Designing a nanobody against the sulfurtransferase GlpE

The target is GlpE, a thiosulfate sulfurtransferase from Gammaproteobacteria. The site combines a largely nonpolar patch of helix and loop with the protein's acidic C-terminal tail. Every structure and every change in binding described here is computed by a model, and none is measured.

Target sequence: MSNWTHITADELLPNITEWNIVDIRDGNAFSQGHIPGAFHLTNDNVYDYIHKHDFTTPLVVVCYVGNSSRGAAEVLSNSGFENVYSLDGGMSFWRSAHPNIIEFQDD

Starting nanobody: DVQLVESGGGVVQPGGSLRLSCVASGYTVSDMRNGWYRQAPGKEREKVAHIYSLGIALYADSAKGRFTISRDESKNTVYLQMNSLRPEDTAAYYCRARDSILGESYWGQGTLVTVSS

Structure prediction before any mutation:
């Protein structure tokens, strides 16, 4: 049984410097703005990501609006990550709640 | 008009410290994302540190534990405190402000830091 849970943008904010964040959106969406410190997780790099990261650090999965990140959170939880979250509202809501806390690829 | 003026660079021995200043005009430093970047000779410009509107600071791996970004709203100034400097930190250091809503970036002219024996 996977044990991921939901997290809101306001609950994530105080933890963005200490927790791991992965963004599963397409490359163009990631380049146009993502949560500071987020890693762009793709089918091509997910295996390496799992093997290079500490499973005990909380991991937040971000998508466009919070739907597909639930499936990805389940997969990552089953891969060994102990505290996996799906961001409610995805990047869409994050931009609304914290419009000044966004990183760009060309940063 | 937005302007950024860096100062505080210089020559220092390995293990030394420097504090860089970036005085901003034309905007309030708490209203934008501010950052420090550096470019060593023959290398691409790289991020050193960012400070966001709520005071959240993020650092490149090369800077963590040695450098601190901060700001002083009363002086409209962003700082980079650099400790335990190494020859590899030798570079021109640039202040940057970015409006996250409009996406516009503003750059200073740079200040040179040289770390050598």
């Amino acid at each position: 049984m996977s044990n991921w849970t939901h997290i809101t943008a306001d609950e994530l904010l105080p933890n963005i410097t200490e927790w791991n964040i992965v963004d599963i959106r397409d490359g163009n969406a990631f380049s146009q703005g993502h949560i500071p410190g987020a890693f762009h997780l793709t089918n091509d790099n997910v295996y390496d990501y799992i093997h290079k990261h500490d499973f005990t650090t909380p991991l937040v999965v971000v998508c466009y609006v919070g739907n597909s990140s639930r499936g990805a959170a389940e997969v990552l939880s089953n891969s060994g990550f102990e505290n996996v979250y799906s961001l409610d509202g995805g990047m869409s809501f994050w931009r609304s709640a914290h419009p000044n806390i966004i990183e760009f690829q060309d940063d | 008009d937005v302007q950024l003026v860096e100062s505080g660079g210089g020559v220092v021995q390995p293990g030394g410290s420097l504090r860089l200043s970036c005085v901003a005009s034309g905007y309030t430093v708490s209203d934008m994302r501010n950052g420090w970047y550096r470019q060593a000779p023959g290398k691409e410009r790289e991020k050193v540190a960012h400070i966001y509107s709520l005071g959240i600071a993020l650092y490149a791996d090369s800077a963590k534990g040695r450098f601190t970004i901060s700001r002083d709203e009363s002086k409209n100034t962003v700082y980079l405190q650099m400790n335990s400097l190494r020859p590899e930190d030798t570079a021109a250091y640039y202040c940057r402000a970015r409006d996250s809503i409009l996406g516009e970036s503003y750059w200073g002219q740079g200040t040179l830091v040289t770390v050598s024996s």

Numbering is sequential along each chain, with no antibody scheme. At the start, the binder's R33, R96 and R98 form salt bridges with target D107, and its framework K47 pairs with target E103. In CDR2, Y52, L54, I56 and L58 cover the target's L13, I16, T17, P36 and I101. Each round edits the baseline, meaning the best design so far.

What does R98→T do in CDR3? The design is predicted to bind far worse. The arginine lies against target F104 and forms salt bridges with D106 and D107, while the variant has no reliable placement. Short, neutral threonine probably lacks both the reach and the charge for this job.

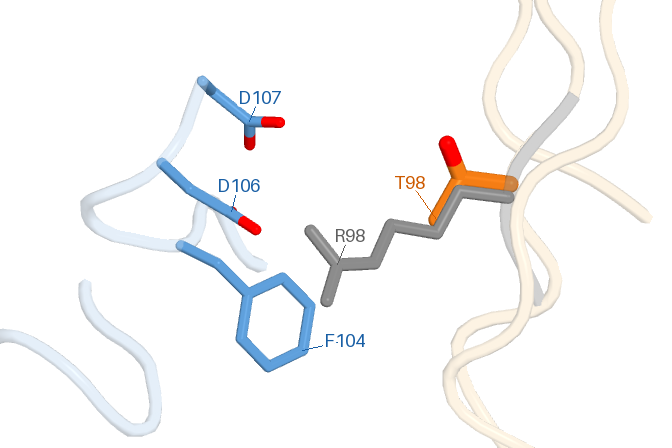
R98→T, with the old side chain in gray, the new one in orange and target F104, D106 and D107 in blue. These views use one predicted model apiece and draw its polar contacts as dashes; the discussion ignores those that don't recur across predictions.

How does R33→Y + L102→R fare? Predicted binding is improved, and this becomes the baseline. In CDR1, position 33 trades its salt bridge with target D107 for packing against it, while CDR3 position 102 makes no lasting contact in either form. Binder R98 gains a hydrogen bond to the target's I102 backbone, and Y52 gains packing against target E103. Three binder-to-target contacts go: Y37 with D107, K47 with E103 and R98 with D106. The interface seems to resettle, but neither edit can be credited alone.

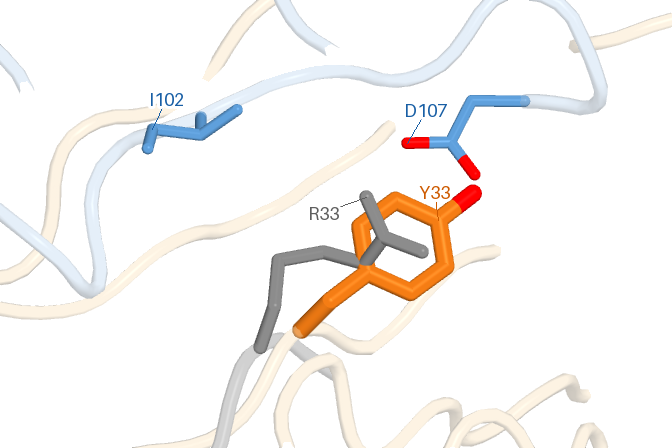
R33→Y beside target I102 and D107.

What follows from Y33→W + S100→P? Predicted binding is much weaker. Binder Y33 rests on target D107, and S100 in CDR3 only grazes target P99, N100 and F104. The variant finds no dependable pose. Tryptophan may be too bulky, or proline may bend the loop unfavorably.

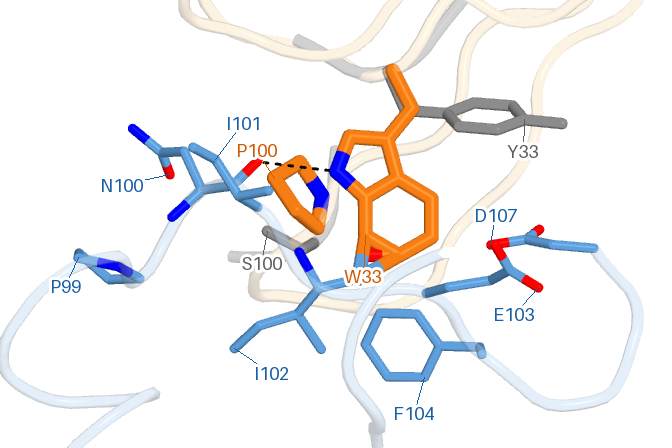
Y33→W + S100→P with target P99 through F104 and D107.

What about Y52→K in CDR2? It is predicted to bind far worse. The tyrosine packs against target P36 and E103 and hydrogen-bonds to the latter. Lysine could in principle pair with that glutamate, yet no convincing complex forms, suggesting that a flexible, charged chain cannot replace the ring.

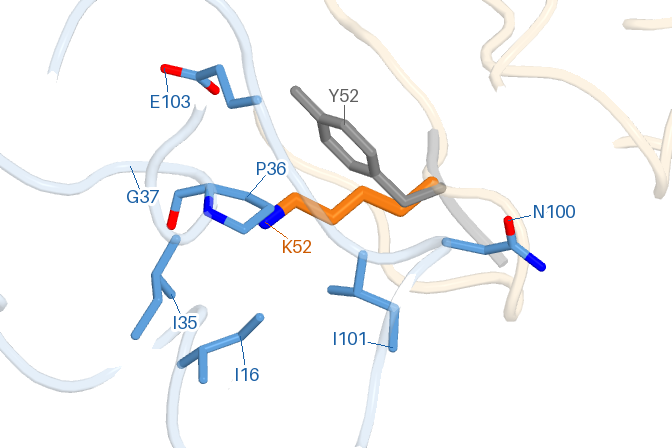
Y52→K, laid onto the earlier design's pose, near target P36, I101 and E103.

Does D31→S + H50→R make a difference? Predicted binding is essentially unchanged, so the baseline stays. CDR1 position 31 just brushes target N100 either way. In CDR2, H50 lies against target D107, whereas R50 forms a salt bridge with target E103. One contact may simply offset the other.

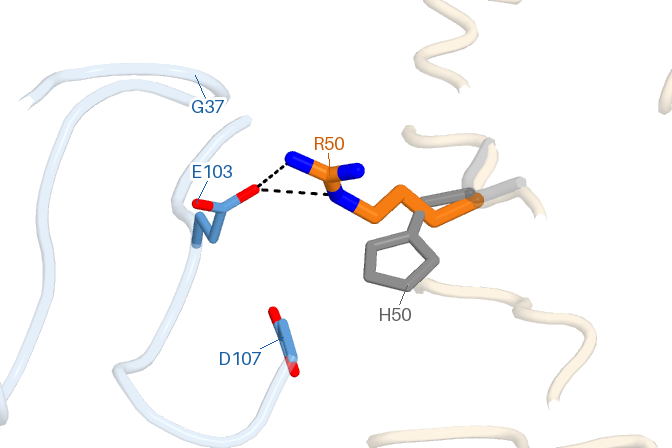
H50→R with target G37, E103 and D107.

What is the effect of S53→N in CDR2? Predicted binding is reduced. Both small, polar side chains make only glancing contact with target N100 and I101, so the contacts do not explain the loss.

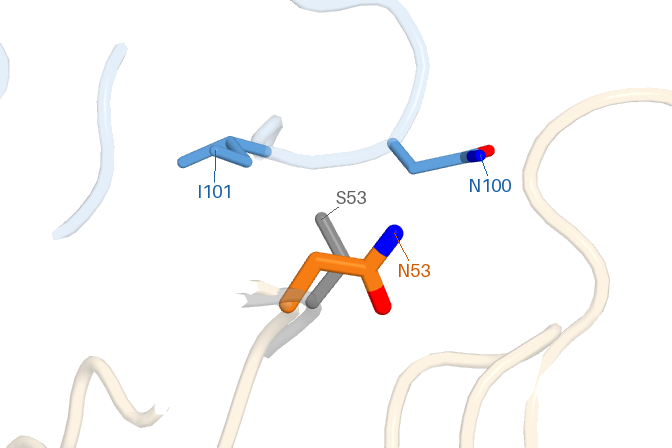
S53→N beside target N100 and I101.

How does the design respond to Y52→H + R96→Y? It is predicted to bind much worse. In the baseline, Y52 meets target P36 and E103, and R96 in CDR3 forms a salt bridge with target D107. The variant cannot be placed with confidence. The smaller, more polar ring at 52, the missing charge at 96, or both could be responsible.

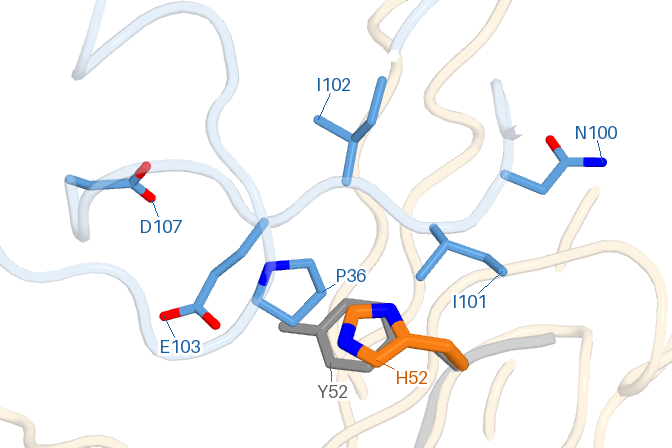
Y52→H near target P36, I101, I102 and E103.

And R96→N by itself? Predicted binding is far weaker, and no clear pose emerges. Asparagine can donate hydrogen bonds, but it is shorter than arginine and uncharged. This single edit suggests that the salt bridge to target D107 is an important anchor.

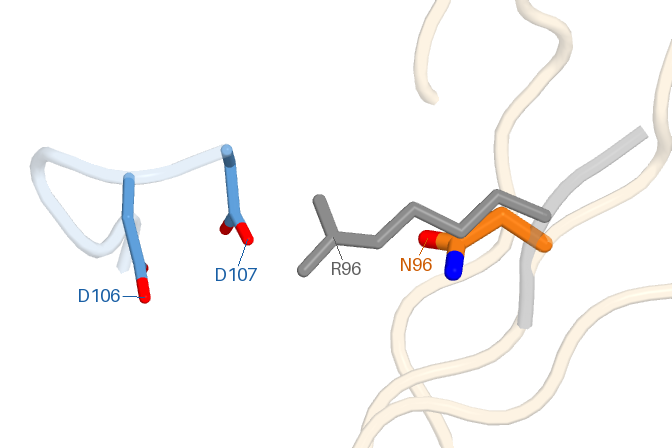
R96→N with target D106 and D107.

What comes of A57→E + L58→F in CDR2? The pair is predicted to bind worse. Position 57 skims target T17 before and after, while F58 keeps leucine's contact with target P36 and also reaches T17. Wider contact is therefore no guarantee of a gain. The ring may fit awkwardly, or the glutamate may be unwelcome near an acidic target.

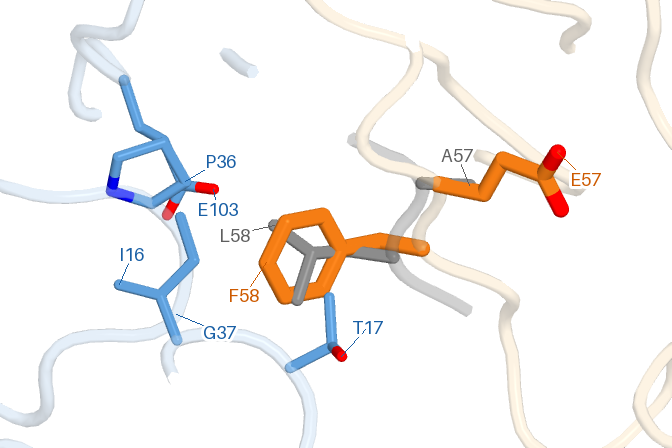
A57→E + L58→F near target T17, P36 and G37.

Does I56→L matter in CDR2? Predicted binding is sharply reduced. The isoleucine sits against target I16 and I101, and the leucine variant has no trustworthy pose. The two side chains match in size and are both nonpolar, but they branch at different carbons, so shape probably matters here.

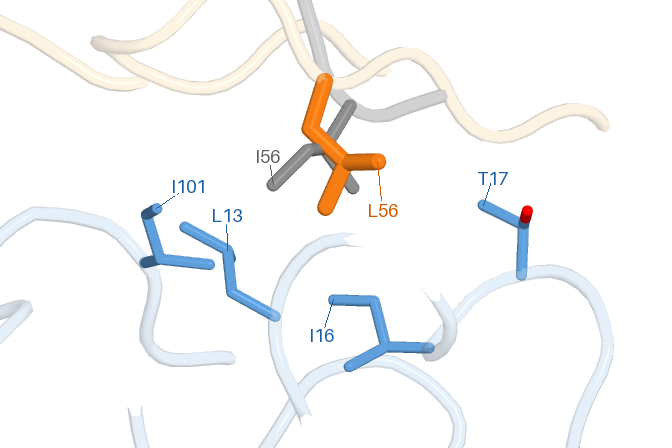
I56→L among target L13, I16, T17 and I101.

What happens with R98→M? The design is predicted to bind far worse. In this baseline, R98 hydrogen-bonds to the target's I102 backbone, lies along F104 and pairs with D107. Methionine is long enough to offer packing, yet the complex becomes uncertain. Taken with the threonine result, this points to a need for arginine's charged, hydrogen-bonding tip.

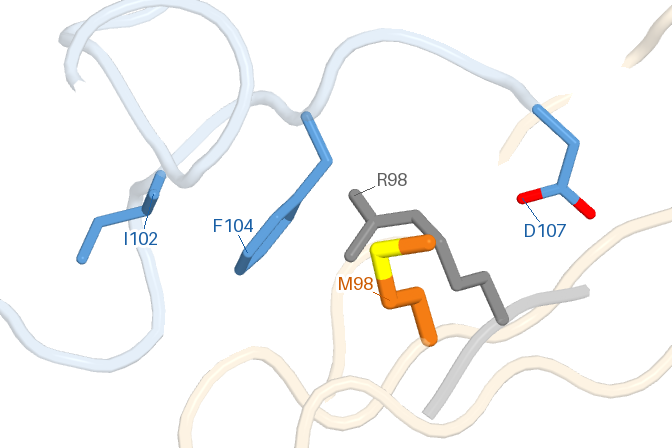
R98→M with target I102, F104 and D107.

Where does Y52→H + A57→S lead? Predicted binding is much weaker. Binder Y52 presses on target P36 and E103, A57 hardly meets target T17, and the variant has no settled position. Histidine is the likelier cause, since both designs carrying it fare badly, although it is not isolated in either.

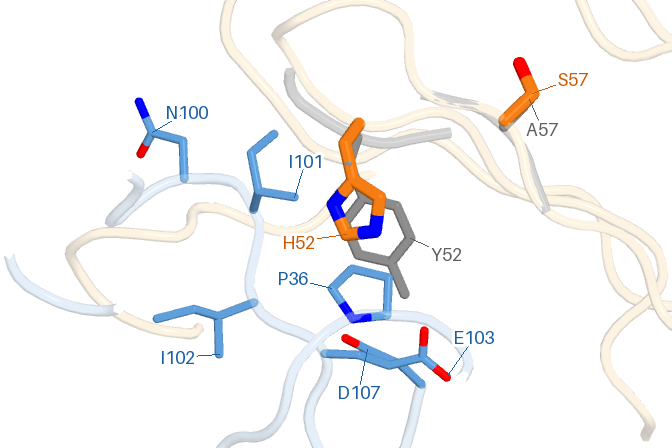
Y52→H + A57→S near target P36, I101 and E103.

What results from R96→I + R98→P? Predicted binding is greatly reduced. Both binder arginines pair with target D107 in the baseline, and without them no credible arrangement appears. Neither replacement carries a charge, and proline may also distort CDR3. Their shares cannot be separated, but the loss agrees with the single edits at both positions.

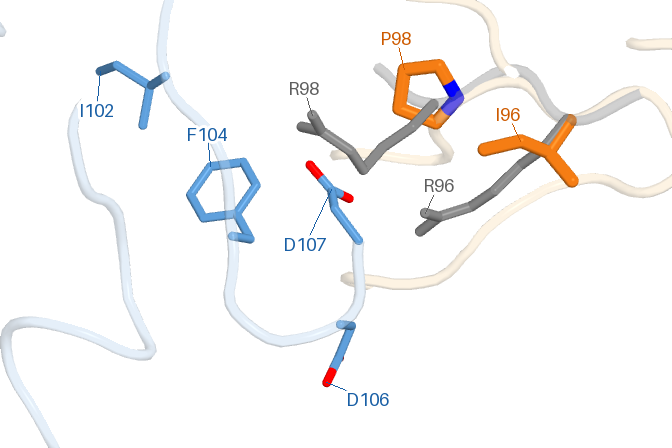
R96→I + R98→P, laid onto the earlier design's pose, with target I102, F104, D106 and D107.

How about Y52→F? It is predicted to bind better and becomes the baseline. Removing the hydroxyl gives up the hydrogen bond to target E103, but the ring still packs against P36 and E103 and now meets I102. Binder K47 regains its salt bridge with target E103, H50 settles against that same residue, and binder S100 hydrogen-bonds to target N100. Set beside lysine and histidine, this suggests that the position favors a nonpolar six-membered ring and can spare the hydrogen bond.

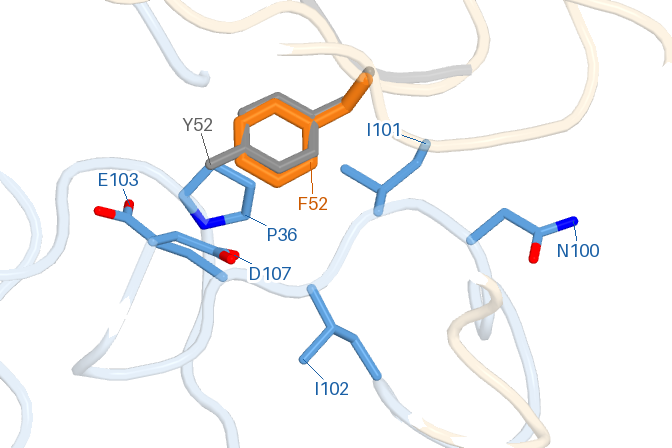
Y52→F near target P36, I102 and E103.

What does N34→Q + G103→L bring? Predicted binding is stronger, and both edits join the baseline. CDR1 position 34 has no persistent contact with the target before or after. In CDR3, G103 has none either, but L103 packs against target F104. A leucine covering that aromatic ring is a plausible source of the gain, though an indirect effect of Q34 cannot be excluded.

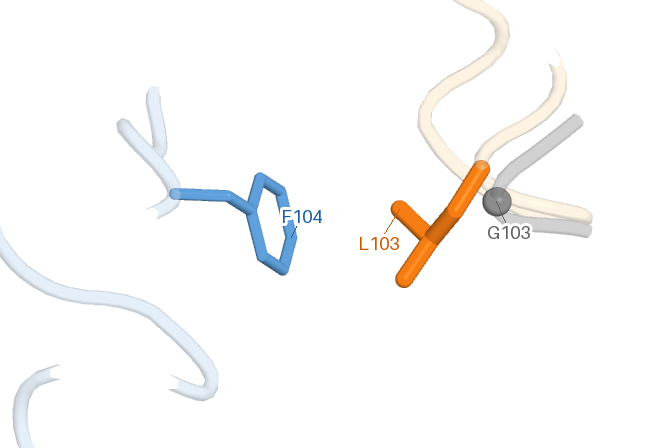
G103→L beside target F104.

How does H50→Y + S100→Q turn out? The variant is predicted to bind far worse. Binder Y50 keeps histidine's packing against target E103 and adds a hydrogen bond to it. Where S100 only brushes target P99 and N100 in this baseline, Q100 lies against N100 and F104 and hydrogen-bonds to the I102 backbone. Binder R96 exchanges a hydrogen bond to the target's D106 backbone for a salt bridge with that residue, while Y33 loses its packing with target D107 and S53 with target N100. The larger side chains may win local contacts at the expense of the overall fit.

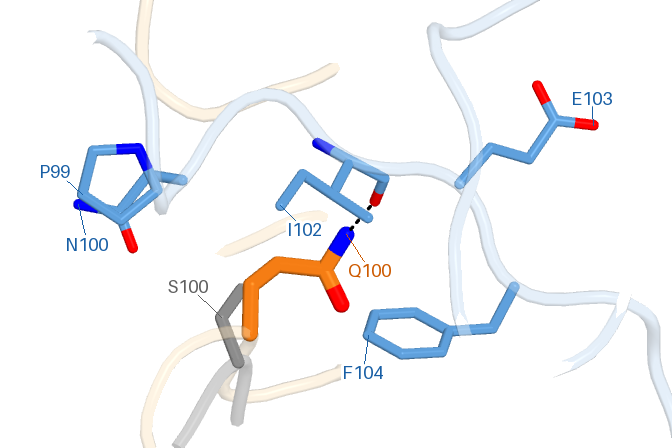
S100→Q near target N100, I102 and F104.

What changes with D31→N + L58→Y? Predicted binding is much weaker. Binder D31 scarcely reaches target N100, L58 rests against target P36 and G37, and the variant's placement is unreliable. Both designs with an aromatic ring at 58 lose ground, hinting that leucine fits this loop better, but each also carries a second edit.

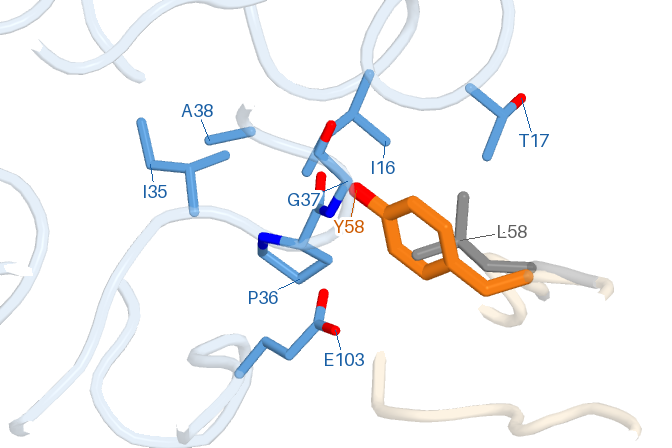
L58→Y, laid onto the earlier design's pose, near target T17, P36 and G37.

What does Y33→Q + L103→M do? The design is predicted to bind much worse. Position 33 gives up its packing against target D107 for hydrogen bonds to the backbone of target N100 and I102, while M103 covers target F104 as leucine does. Binder F52 picks up target I101 and binder S100 picks up target F104. However, three binder-to-target contacts disappear: H50 with E103, S53 with N100 and R96 with the D106 backbone. Glutamine may draw the interface into a poorer arrangement, though methionine could contribute.

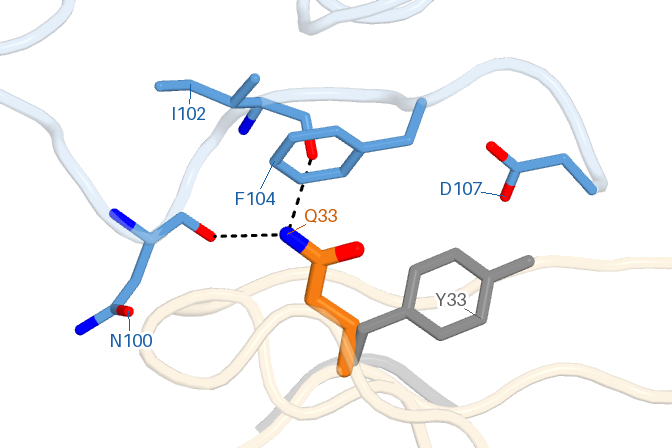
Y33→Q with target N100, I102, F104 and D107.

The best design overall carries R33→Y + N34→Q + Y52→F + L102→R + G103→L. It is predicted to bind far better than the starting nanobody, with moderate confidence in the modelled interface.

Final nanobody: DVQLVESGGGVVQPGGSLRLSCVASGYTVSDMYQGWYRQAPGKEREKVAHIFSLGIALYADSAKGRFTISRDESKNTVYLQMNSLRPEDTAAYYCRARDSIRLESYWGQGTLVTVSS

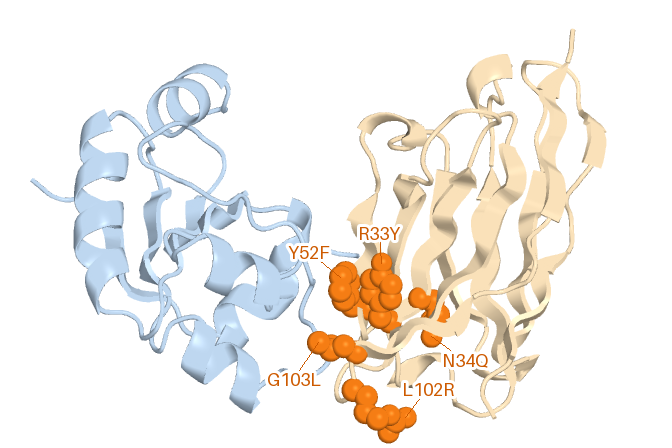
The final complex, with the target in pale blue, the binder in pale orange and the side chains that differ from the start as orange spheres.

Against this target, the predictions favor a binder that holds the acidic tail with arginines at 96 and 98. Both pair with target D107 and hydrogen-bond to nearby backbone. Around them, the favored design has tyrosine at 33 against target D107, lysine at 47 paired with target E103 and leucine at 103 over target F104, although none of these is tested alone. The nonpolar patch calls for closely fitting CDR2 side chains: phenylalanine at 52 against target P36 and I102, isoleucine at 56 against target I16 and I101, and probably leucine at 58 against target P36 and G37.

The predictions argue against removing either arginine, putting lysine or histidine at 52, swapping isoleucine for leucine at 56, or placing asparagine at 53. Less certainly, they disfavor aromatic rings at 58 and tryptophan or glutamine at 33. Extra hydrogen bonds appear to be worth little here when they come at the cost of the existing fit.